A binder for this site had to cover nonpolar side chains interspersed with charged ones, without stranding polar groups away from water. The site spans loops, helices and strands of an HTH-type FeoC domain-containing transcriptional regulator from unclassified Desulfobulbaceae. All structures and binding changes described here were predicted computationally, not measured in the laboratory.

Target sequence: MCRSDNIQHVLKILAKNAVDSIRPDLMESVDIADKLNISLAETKQLLWGMRGMGIIECSMEVDYSLITQQGFKQMSC

Starting nanobody: QVQLVESGGGLVQAGASLRLSCAASGSLLNAGPSKMGWYRQAPGKQRELVAAINFYLDVTNYADSVKGRFTISRDRAKNMVYLQMNSLKPEDTAVYYCNFAIVINFRFSDSWGQGTQVTVSS

This is the structural model for those sequences.
């Protein structure tokens, strides 16, 4: 079953960054919020939930995130 | 504290092949998500990605200009990556740099080789 809405959008953003970026997998929450066009607070709440699902890893204050192998696999739909 | 040693560059004719090698050594090579690859810079141009392997996600990425002609591969036991460059063109002339990038505790770090010159004459 495919995920939709903001969770899937974040997975796409992080996966594209992990593949395309000269820097490795890491992405700042402010940049994710900008791409989602929602507040930073809403973004951090979303990312913390996604960390609980095991599809991303987040720093302690949810300033940085990276996609996990599980999250990367869940993009195929 | 990753050290990179590139080799395999040189002068070749158009249509020829070259194989670049990059050996990575040092501490913390396996301490987190990492990626290794080749970038190139021609005179008057910006450094551009050629090919990279994301070691954590196990995916490769190629610049459109080299797809079908260049192949990146690795030897996990030796901490080596290779770039097989076939059907070389004069526009492939550049200094080729090996890059190693890693995230440890959500902190980015990278290392670059000194570069190896590839020159393709017509």
């Amino acid at each position: 079953m495919c995920r939709s809405d903001n969770i899937q959008h974040v997975l796409k953003i992080l996966a594209k960054n992990a593949v395309d970026s000269i820097r490795p997998d890491l992405m700042e929450s402010v940049d994710i919020a900008d791409k989602l066009n929602i507040s930073l607070a809403e973004t951090k709440q979303l990312l913390w939930g996604m960390r609980g699902m095991g599809i991303i890893e987040c720093s302690m204050e949810v300033d940085y995130s990276l996609i996990t192998q599980q999250g990367f696999k869940q993009m195929s739909c | 504290q990753v050290q990179l040693v590139e080799s395999g560059g040189g002068l070749v004719q158009a249509g020829a092949s070259l194989r670049l090698s990059c050996a990575a050594s040092g501490s913390l090579l396996n301490a987190g998500p990492s990626k290794m690859g080749w970038y190139r810079q021609a005179p008057g141009k910006q450094r551009e990605l050629v090919a990279a392997i994301n070691f954590y996600l196990d995916v490769t990425n190629y610049a459109d200009s080299v797809k079908g002609r260049f192949t990146i591969s690795r030897d996990r036991a030796k901490n080596m990556v290779y770039l097989q460059m076939n059907s070389l063109k004069p526009e492939d002339t550049a200094v080729y740099y090996c890059n190693f990038a890693i995230v440890i505790n959500f902190r980015f770090s990278d290392s670059w080789g000194q570069g190896t010159q590839v020159t393709v004459s017509s």

Numbering is sequential along each chain, not by an antibody scheme. In the starting model, binder Lys35 and Asn54 hydrogen-bonded to the target's Ala18–Asp25 stretch, CDR2 lay against Ile67–Phe72, and CDR3 reached from Arg23 to the strands carrying Glu57 and Leu66. Each round mutated the parent sequence, the best design up to that point.

In round 1, tagged p.Val103Trp/p.Phe108Glu, the binder was predicted to bind the target far less readily. These CDR3 residues had flanked target Pro24, with Val103 also against Leu26 and Phe108 against Arg23. The variant had no reliable pose, so crowding by tryptophan and loss of the phenyl ring remained only possible causes.

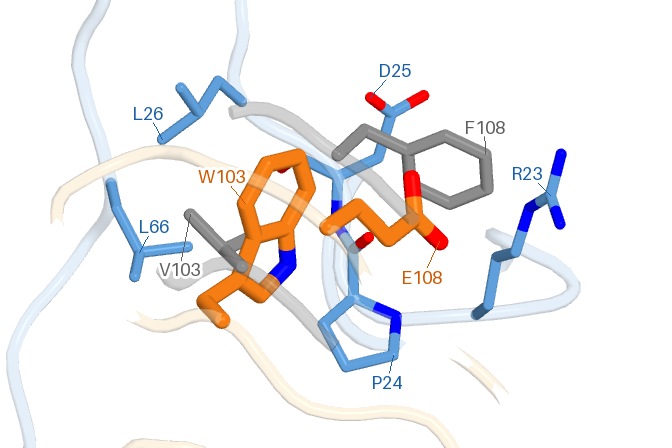
Mutations p.Val103Trp/p.Phe108Glu near target Arg23, Pro24 and Leu26, with old side chains in gray, new ones in orange and target residues in blue. These views use one predicted model apiece and draw its polar contacts as dashes; the description keeps to bonds found in a majority of the models.

In round 2, p.Asn54Thr/p.Phe108Leu probably left the binder binding less tightly. CDR2 Asn54 had hydrogen-bonded to target Asp25 and the Ala18 backbone, a bridge that the shorter threonine may not span. Leucine offered Arg23 and Pro24 a smaller surface, but the placement was too uncertain to test either explanation.

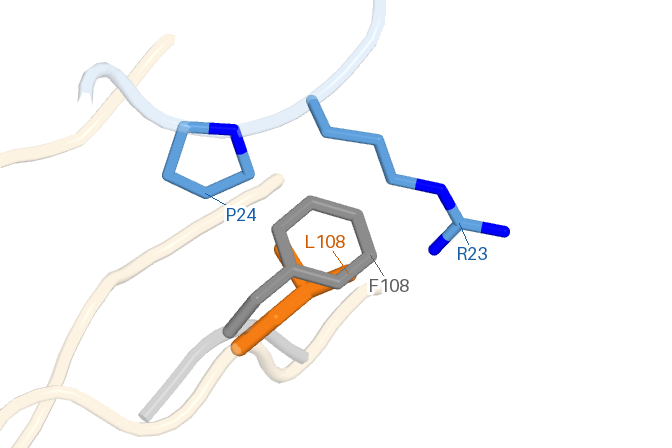
Mutation p.Phe108Leu beside target Arg23 and Pro24.

With p.Leu57Phe/p.Val59Gly in round 3, the modelled hold on the target loosened greatly. Both CDR2 residues had rested on target Phe72, and Leu57 also on Ile67. No dependable complex emerged; exchanging compact aliphatic groups for a rigid ring and a flexible glycine may have spoiled that fit.

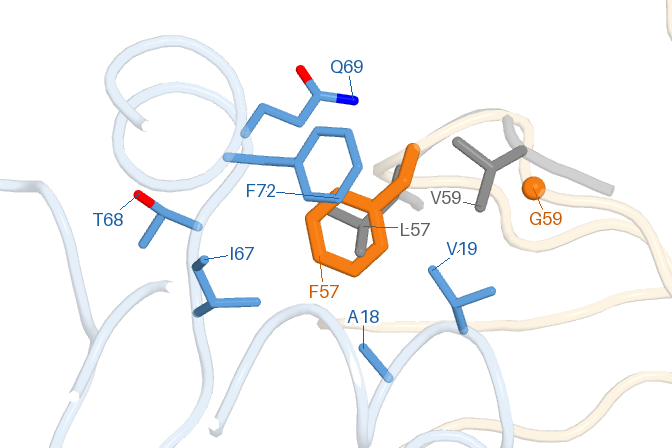
Mutations p.Leu57Phe/p.Val59Gly near target Val19, Ile67 and Phe72.

Introducing p.Pro33Ala/p.Tyr56Arg in round 4 left predicted affinity about unchanged, and the parent was retained. Alanine, like proline, only grazed the target from CDR1. In CDR2, Arg56 gave up tyrosine's packing against target Thr68 and Gln69 but formed a salt bridge with Asp25 and a hydrogen bond to the Ile67 backbone. Binder Asn61 also gained a bond to Asp20, so polar gains apparently balanced lost packing.

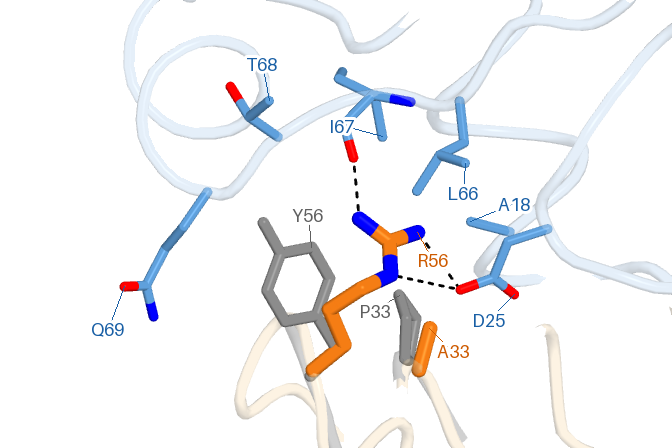
Mutations p.Pro33Ala/p.Tyr56Arg near target Asp25 and Leu66–Gln69.

Carrying p.Asn54Ser/p.Tyr56Arg, the round 5 binder was expected to bind less readily. Ser54 made no stable contact, while Arg56 bonded to target Ile67 and Gln69 without the Asp25 salt bridge. Binder Leu57 left Ile67, and Trp112 left Ile22. Since Arg56 had been tolerated in round 4, loss of the Asn54 amide was the likelier cause.

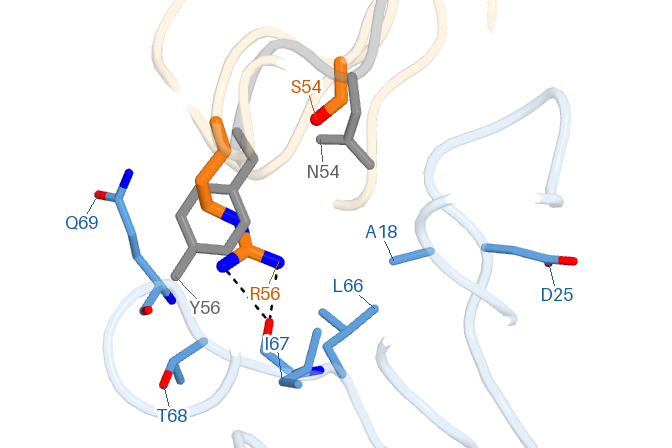
Mutations p.Asn54Ser/p.Tyr56Arg near target Ala18, Asp25, Ile67 and Gln69.

In round 6, p.Leu57Tyr/p.Phe106Tyr probably left binding less tight. Tyr57 spread onto target Ala18, Asp25 and Gln69 and bonded to the Ile67 backbone. In CDR3, Tyr106 gained a bond to the Cys58 backbone but lost phenylalanine's packing with Glu57 and Tyr64. These largely richer contacts did not explain the decline.

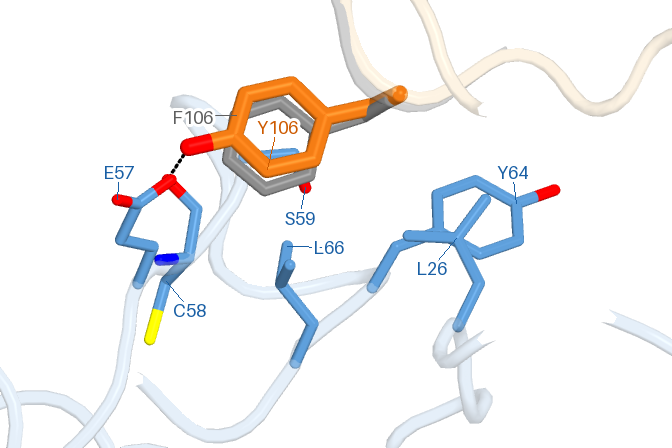
Mutation p.Phe106Tyr among target Leu26, Glu57–Ser59, Tyr64 and Leu66.

With p.Phe106Val/p.Arg107Lys in round 7, the computed hold loosened. Binder Phe106 had covered target Leu26, Glu57–Ser59, Tyr64 and Leu66, whereas Arg107 had no lasting contact. Valine was plausibly too small for so broad a patch, although the variant could not be placed with confidence.

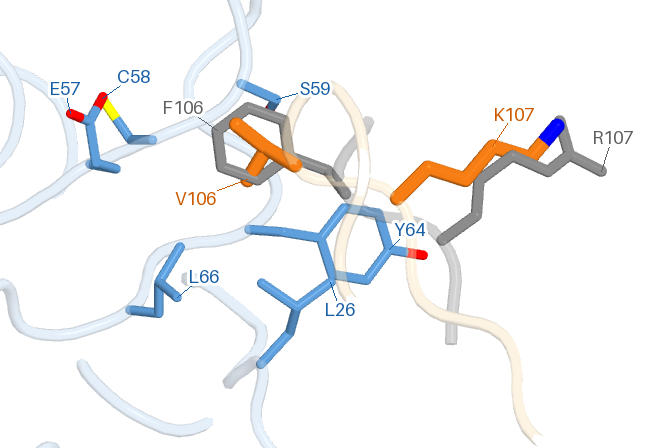
Mutations p.Phe106Val/p.Arg107Lys near target Leu26, Glu57–Ser59, Tyr64 and Leu66.

Introducing p.Pro33Arg/p.Ala52Val in round 8 increased predicted affinity. Where proline had scarcely reached the target, Arg33 formed a salt bridge with Glu57, lay along Leu66 and bonded to the Ile67 backbone, using both its aliphatic stem and its guanidinium. CDR2 Val52 met Ile22, which alanine had not. Binder Lys35 added an Asp25 salt bridge and a bond to the Arg23 backbone, although Ala101 and Trp112 lost packing. Both mutations entered the parent sequence.

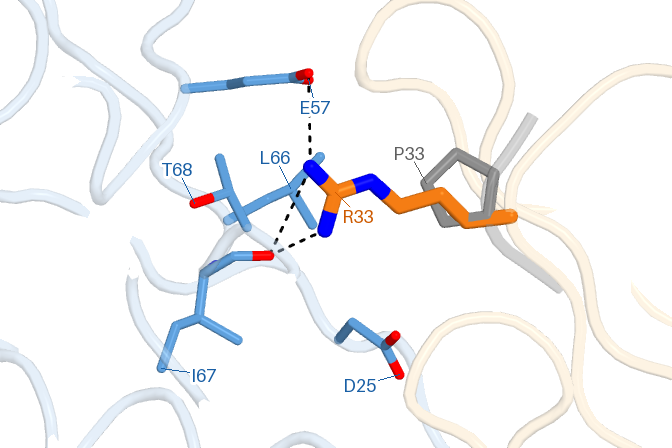
Mutation p.Pro33Arg beside target Glu57, Leu66 and Ile67.

Bearing p.Arg33Thr/p.Ala101Leu, the round 9 binder was predicted to bind far less readily. Threonine lacked the charge and reach with which Arg33 had engaged target Glu57. Leucine added bulk in CDR3 where alanine had just brushed Ile22. No trustworthy pose was available to distinguish these effects.

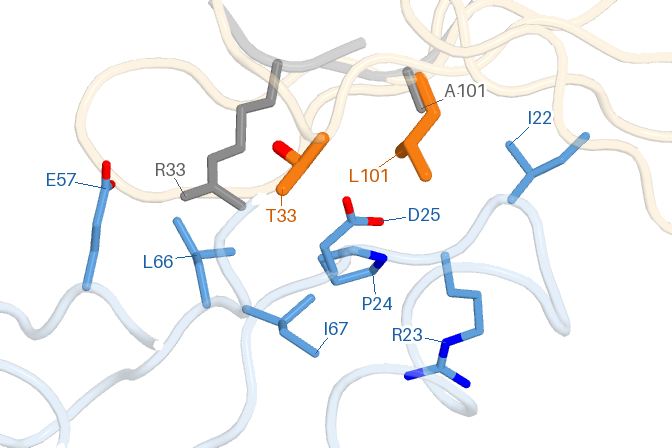
Mutations p.Arg33Thr/p.Ala101Leu near target Ile22, Pro24, Glu57 and Leu66, with the variant superposed on the parent's pose.

In round 10, p.Arg33Lys/p.Lys35Arg probably left the binder binding less tightly. Lys33 preserved the contacts with target Glu57 and Leu66 but not the Ile67 backbone bond. Arg35 bonded to the Ser21 and Ile22 backbone, losing lysine's links to Ala18, Arg23 and Asp25. Both charges were conserved, which suggested that the shape of each cation mattered.

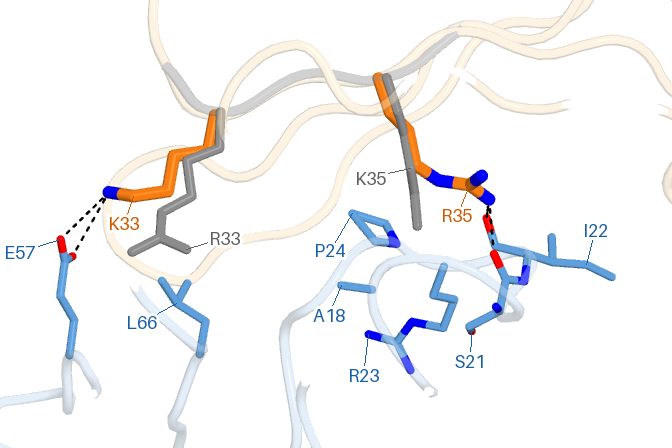
Mutations p.Arg33Lys/p.Lys35Arg near target Ala18, Ser21–Pro24, Glu57 and Leu66.

With p.Phe106Tyr/p.Phe108Asp in round 11, the modelled hold tightened, and the variant became the parent. Tyr106 again bonded to the target Cys58 backbone, and exchanged packing on Glu57 for Leu26 and Tyr64. Asp108 lay against Pro24 and Leu26, leaving Arg23 and forming no salt bridge. Binder Lys35 gained a bond to the Asn17 backbone and packing with Arg23 and Pro24. Tyr106 had accompanied a decline in round 6, so its value may have depended on its partner mutation or the changed parent.

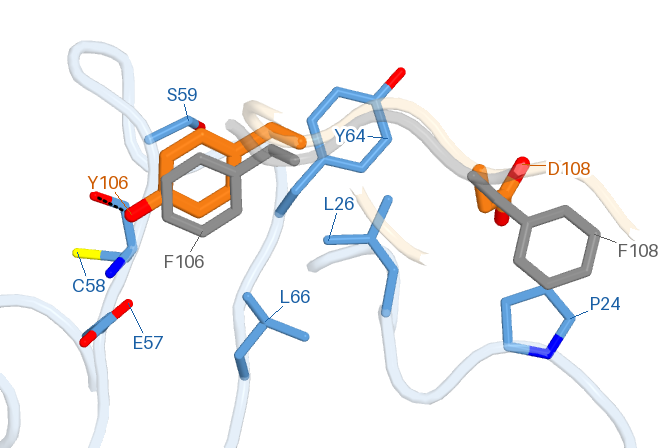
Mutations p.Phe106Tyr/p.Phe108Asp near target Pro24, Leu26, Cys58, Tyr64 and Leu66.

Introducing p.Arg33Ala/p.Gly37Pro in round 12 greatly decreased predicted affinity. The binder adopted a different pose, in which Ala33 only skimmed target Leu26 and Pro37 lacked glycine's marginal contact with Ile22. Besides the loss of arginine's interactions with Glu57, Leu66 and Ile67, proline may have distorted the end of CDR1.

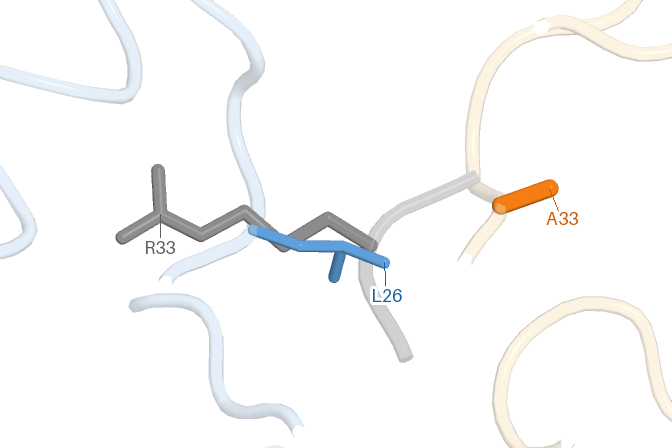
Mutation p.Arg33Ala near target Leu26, with the parent superposed on the variant's pose.

Tagged p.Val52Ala/p.Asn54Ile, the round 13 binder was expected to bind less readily. Ala52 lost valine's by then faint contacts with target Val19, Ser21 and Ile22. Ile54 leaned on Val19 but could not replace the hydrogen bonds to Ala18 and Asp25, and binder Arg33 and Lys35 lost bonds to the Ile67 and Asn17 backbone, respectively. As in rounds 2 and 5, the result was consistent with a preference for asparagine here.

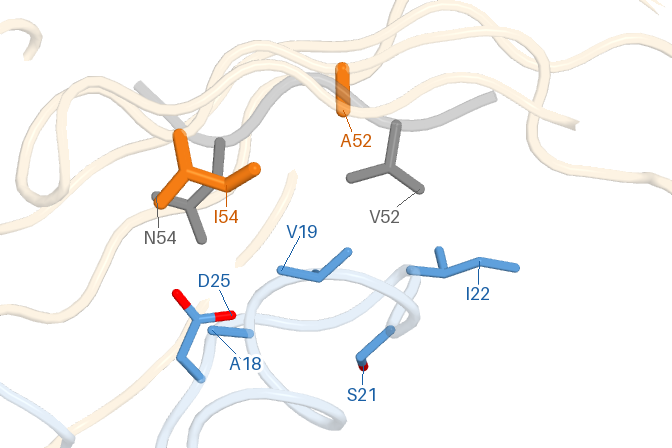
Mutations p.Val52Ala/p.Asn54Ile near target Ala18, Val19, Ile22 and Asp25.

In round 14, p.Ala101Gln/p.Tyr106Thr probably left binding far less tight. Gln101 only skirted target Ser21–Pro24, where alanine had packed against Pro24. Thr106 retained just Ser59 from tyrosine's broad footprint and lost the Cys58 bond, while binder Val103 left Leu66. A hydroxyl without the ring appeared inadequate for this surface.

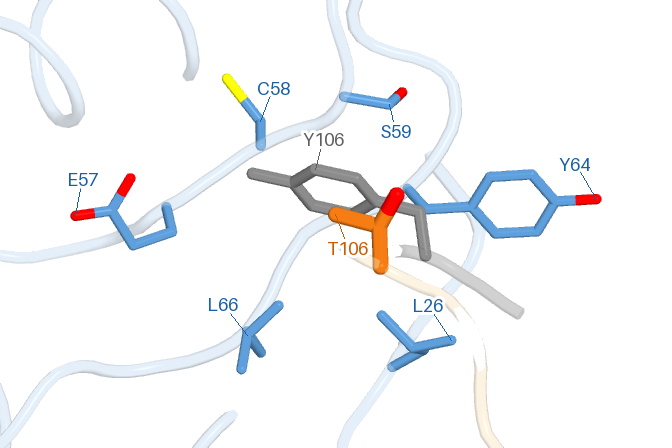
Mutation p.Tyr106Thr near target Leu26, Cys58, Ser59, Tyr64 and Leu66.

With p.Ile102Arg/p.Tyr106Thr in round 15, the computed hold loosened sharply. Arg102, like isoleucine, was peripheral to target Pro24, and Thr106 made no persistent contact. The binder shifted, with Lys35 gaining contacts at Asp20 and Ser21 while Arg33 left Leu66 and Ile67. The mutation shared with round 14 again implicated loss of the ring.

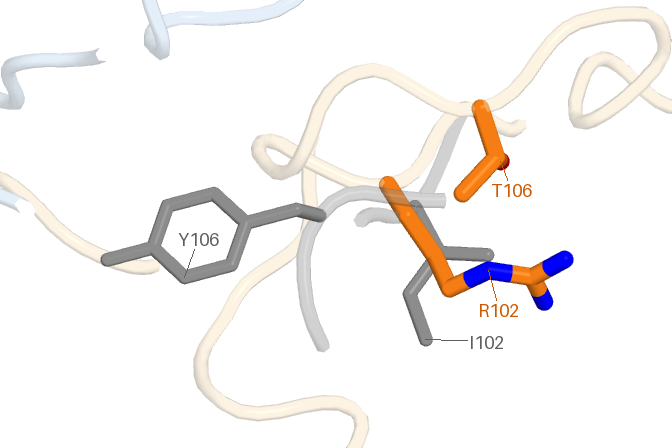
Mutations p.Ile102Arg/p.Tyr106Thr, with the parent superposed on the variant's pose and no target residue near enough to draw.

Introducing p.Tyr56Phe/p.Asn99Ser in round 16 increased predicted affinity, and both mutations were carried forward. Phe56 kept the packing against target Thr68 and Gln69 and the bond from its own backbone, losing only tyrosine's bond to the Gln69 backbone. CDR3 Ser99 met Ile22 as asparagine had. The contacts did not explain the gain, although burying fewer polar atoms may have helped.

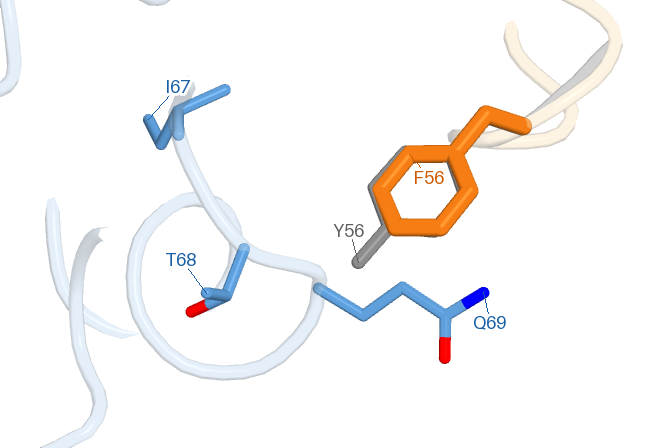
Mutation p.Tyr56Phe beside target Ile67, Thr68 and Gln69.

Carrying p.Arg33Leu/p.Asn61Leu, the round 17 binder was predicted to bind far less readily. CDR2 Asn61 had hydrogen-bonded to target Asp20 and the Val19 backbone, and Arg33 had paired with Glu57. Leucine side chains can do neither, which may explain why no credible pose was obtained.

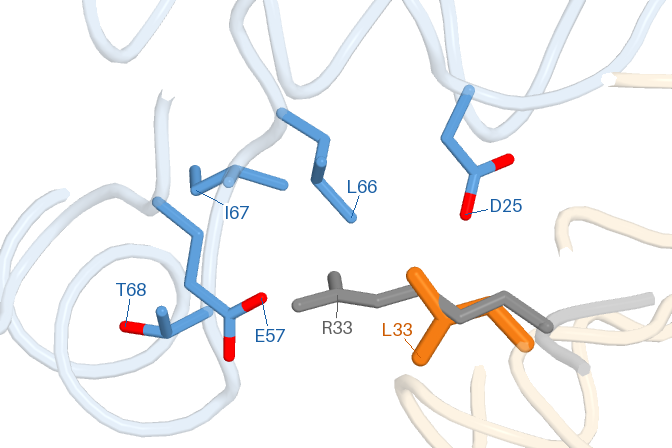
Mutation p.Arg33Leu near target Glu57, Leu66 and Ile67.

The best design was therefore the round 16 variant, p.Pro33Arg/p.Ala52Val/p.Tyr56Phe/p.Asn99Ser/p.Phe106Tyr/p.Phe108Asp. Its interface was modelled with confidence, and it was predicted to bind far better than the starting nanobody.

Final sequence: QVQLVESGGGLVQAGASLRLSCAASGSLLNAGRSKMGWYRQAPGKQRELVAVINFFLDVTNYADSVKGRFTISRDRAKNMVYLQMNSLKPEDTAVYYCSFAIVINYRDSDSWGQGTQVTVSS

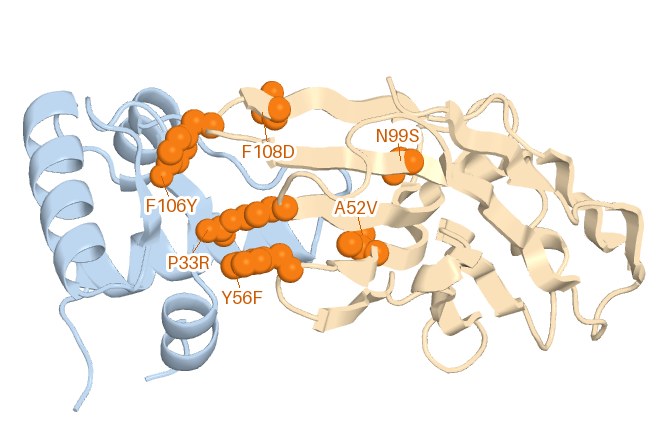
The whole final complex, with the target in pale blue, the binder in pale orange and side chains that differ from the start as orange spheres.

Because mutations were tested in pairs, individual preferences remained inferences. The predictions favored two distinct cations in CDR1: Arg33, spanning target Glu57, Leu66 and the Ile67 backbone, and Lys35, engaging Asp25 and the backbone of the Asn17–Arg23 stretch. They also favored the amides of binder Asn54, bridging target Ala18 and Asp25, and Asn61, bonding to Val19 and Asp20.

Around this polar network, the preferred design placed aromatic rings at binder position 106, over target Cys58, Ser59 and Leu66, and at position 56, over Thr68 and Gln69. Compact aliphatic side chains at binder positions 57 and 59 covered target Phe72, and those at 101 and 103 covered Pro24 and Leu26, while position 108 accepted aspartate. The predictions disfavored variants that replaced Arg33 or Asn54, swapped Lys35 for arginine, removed the ring at 106, put proline at 37, or added bulk at 57, 101 or 103.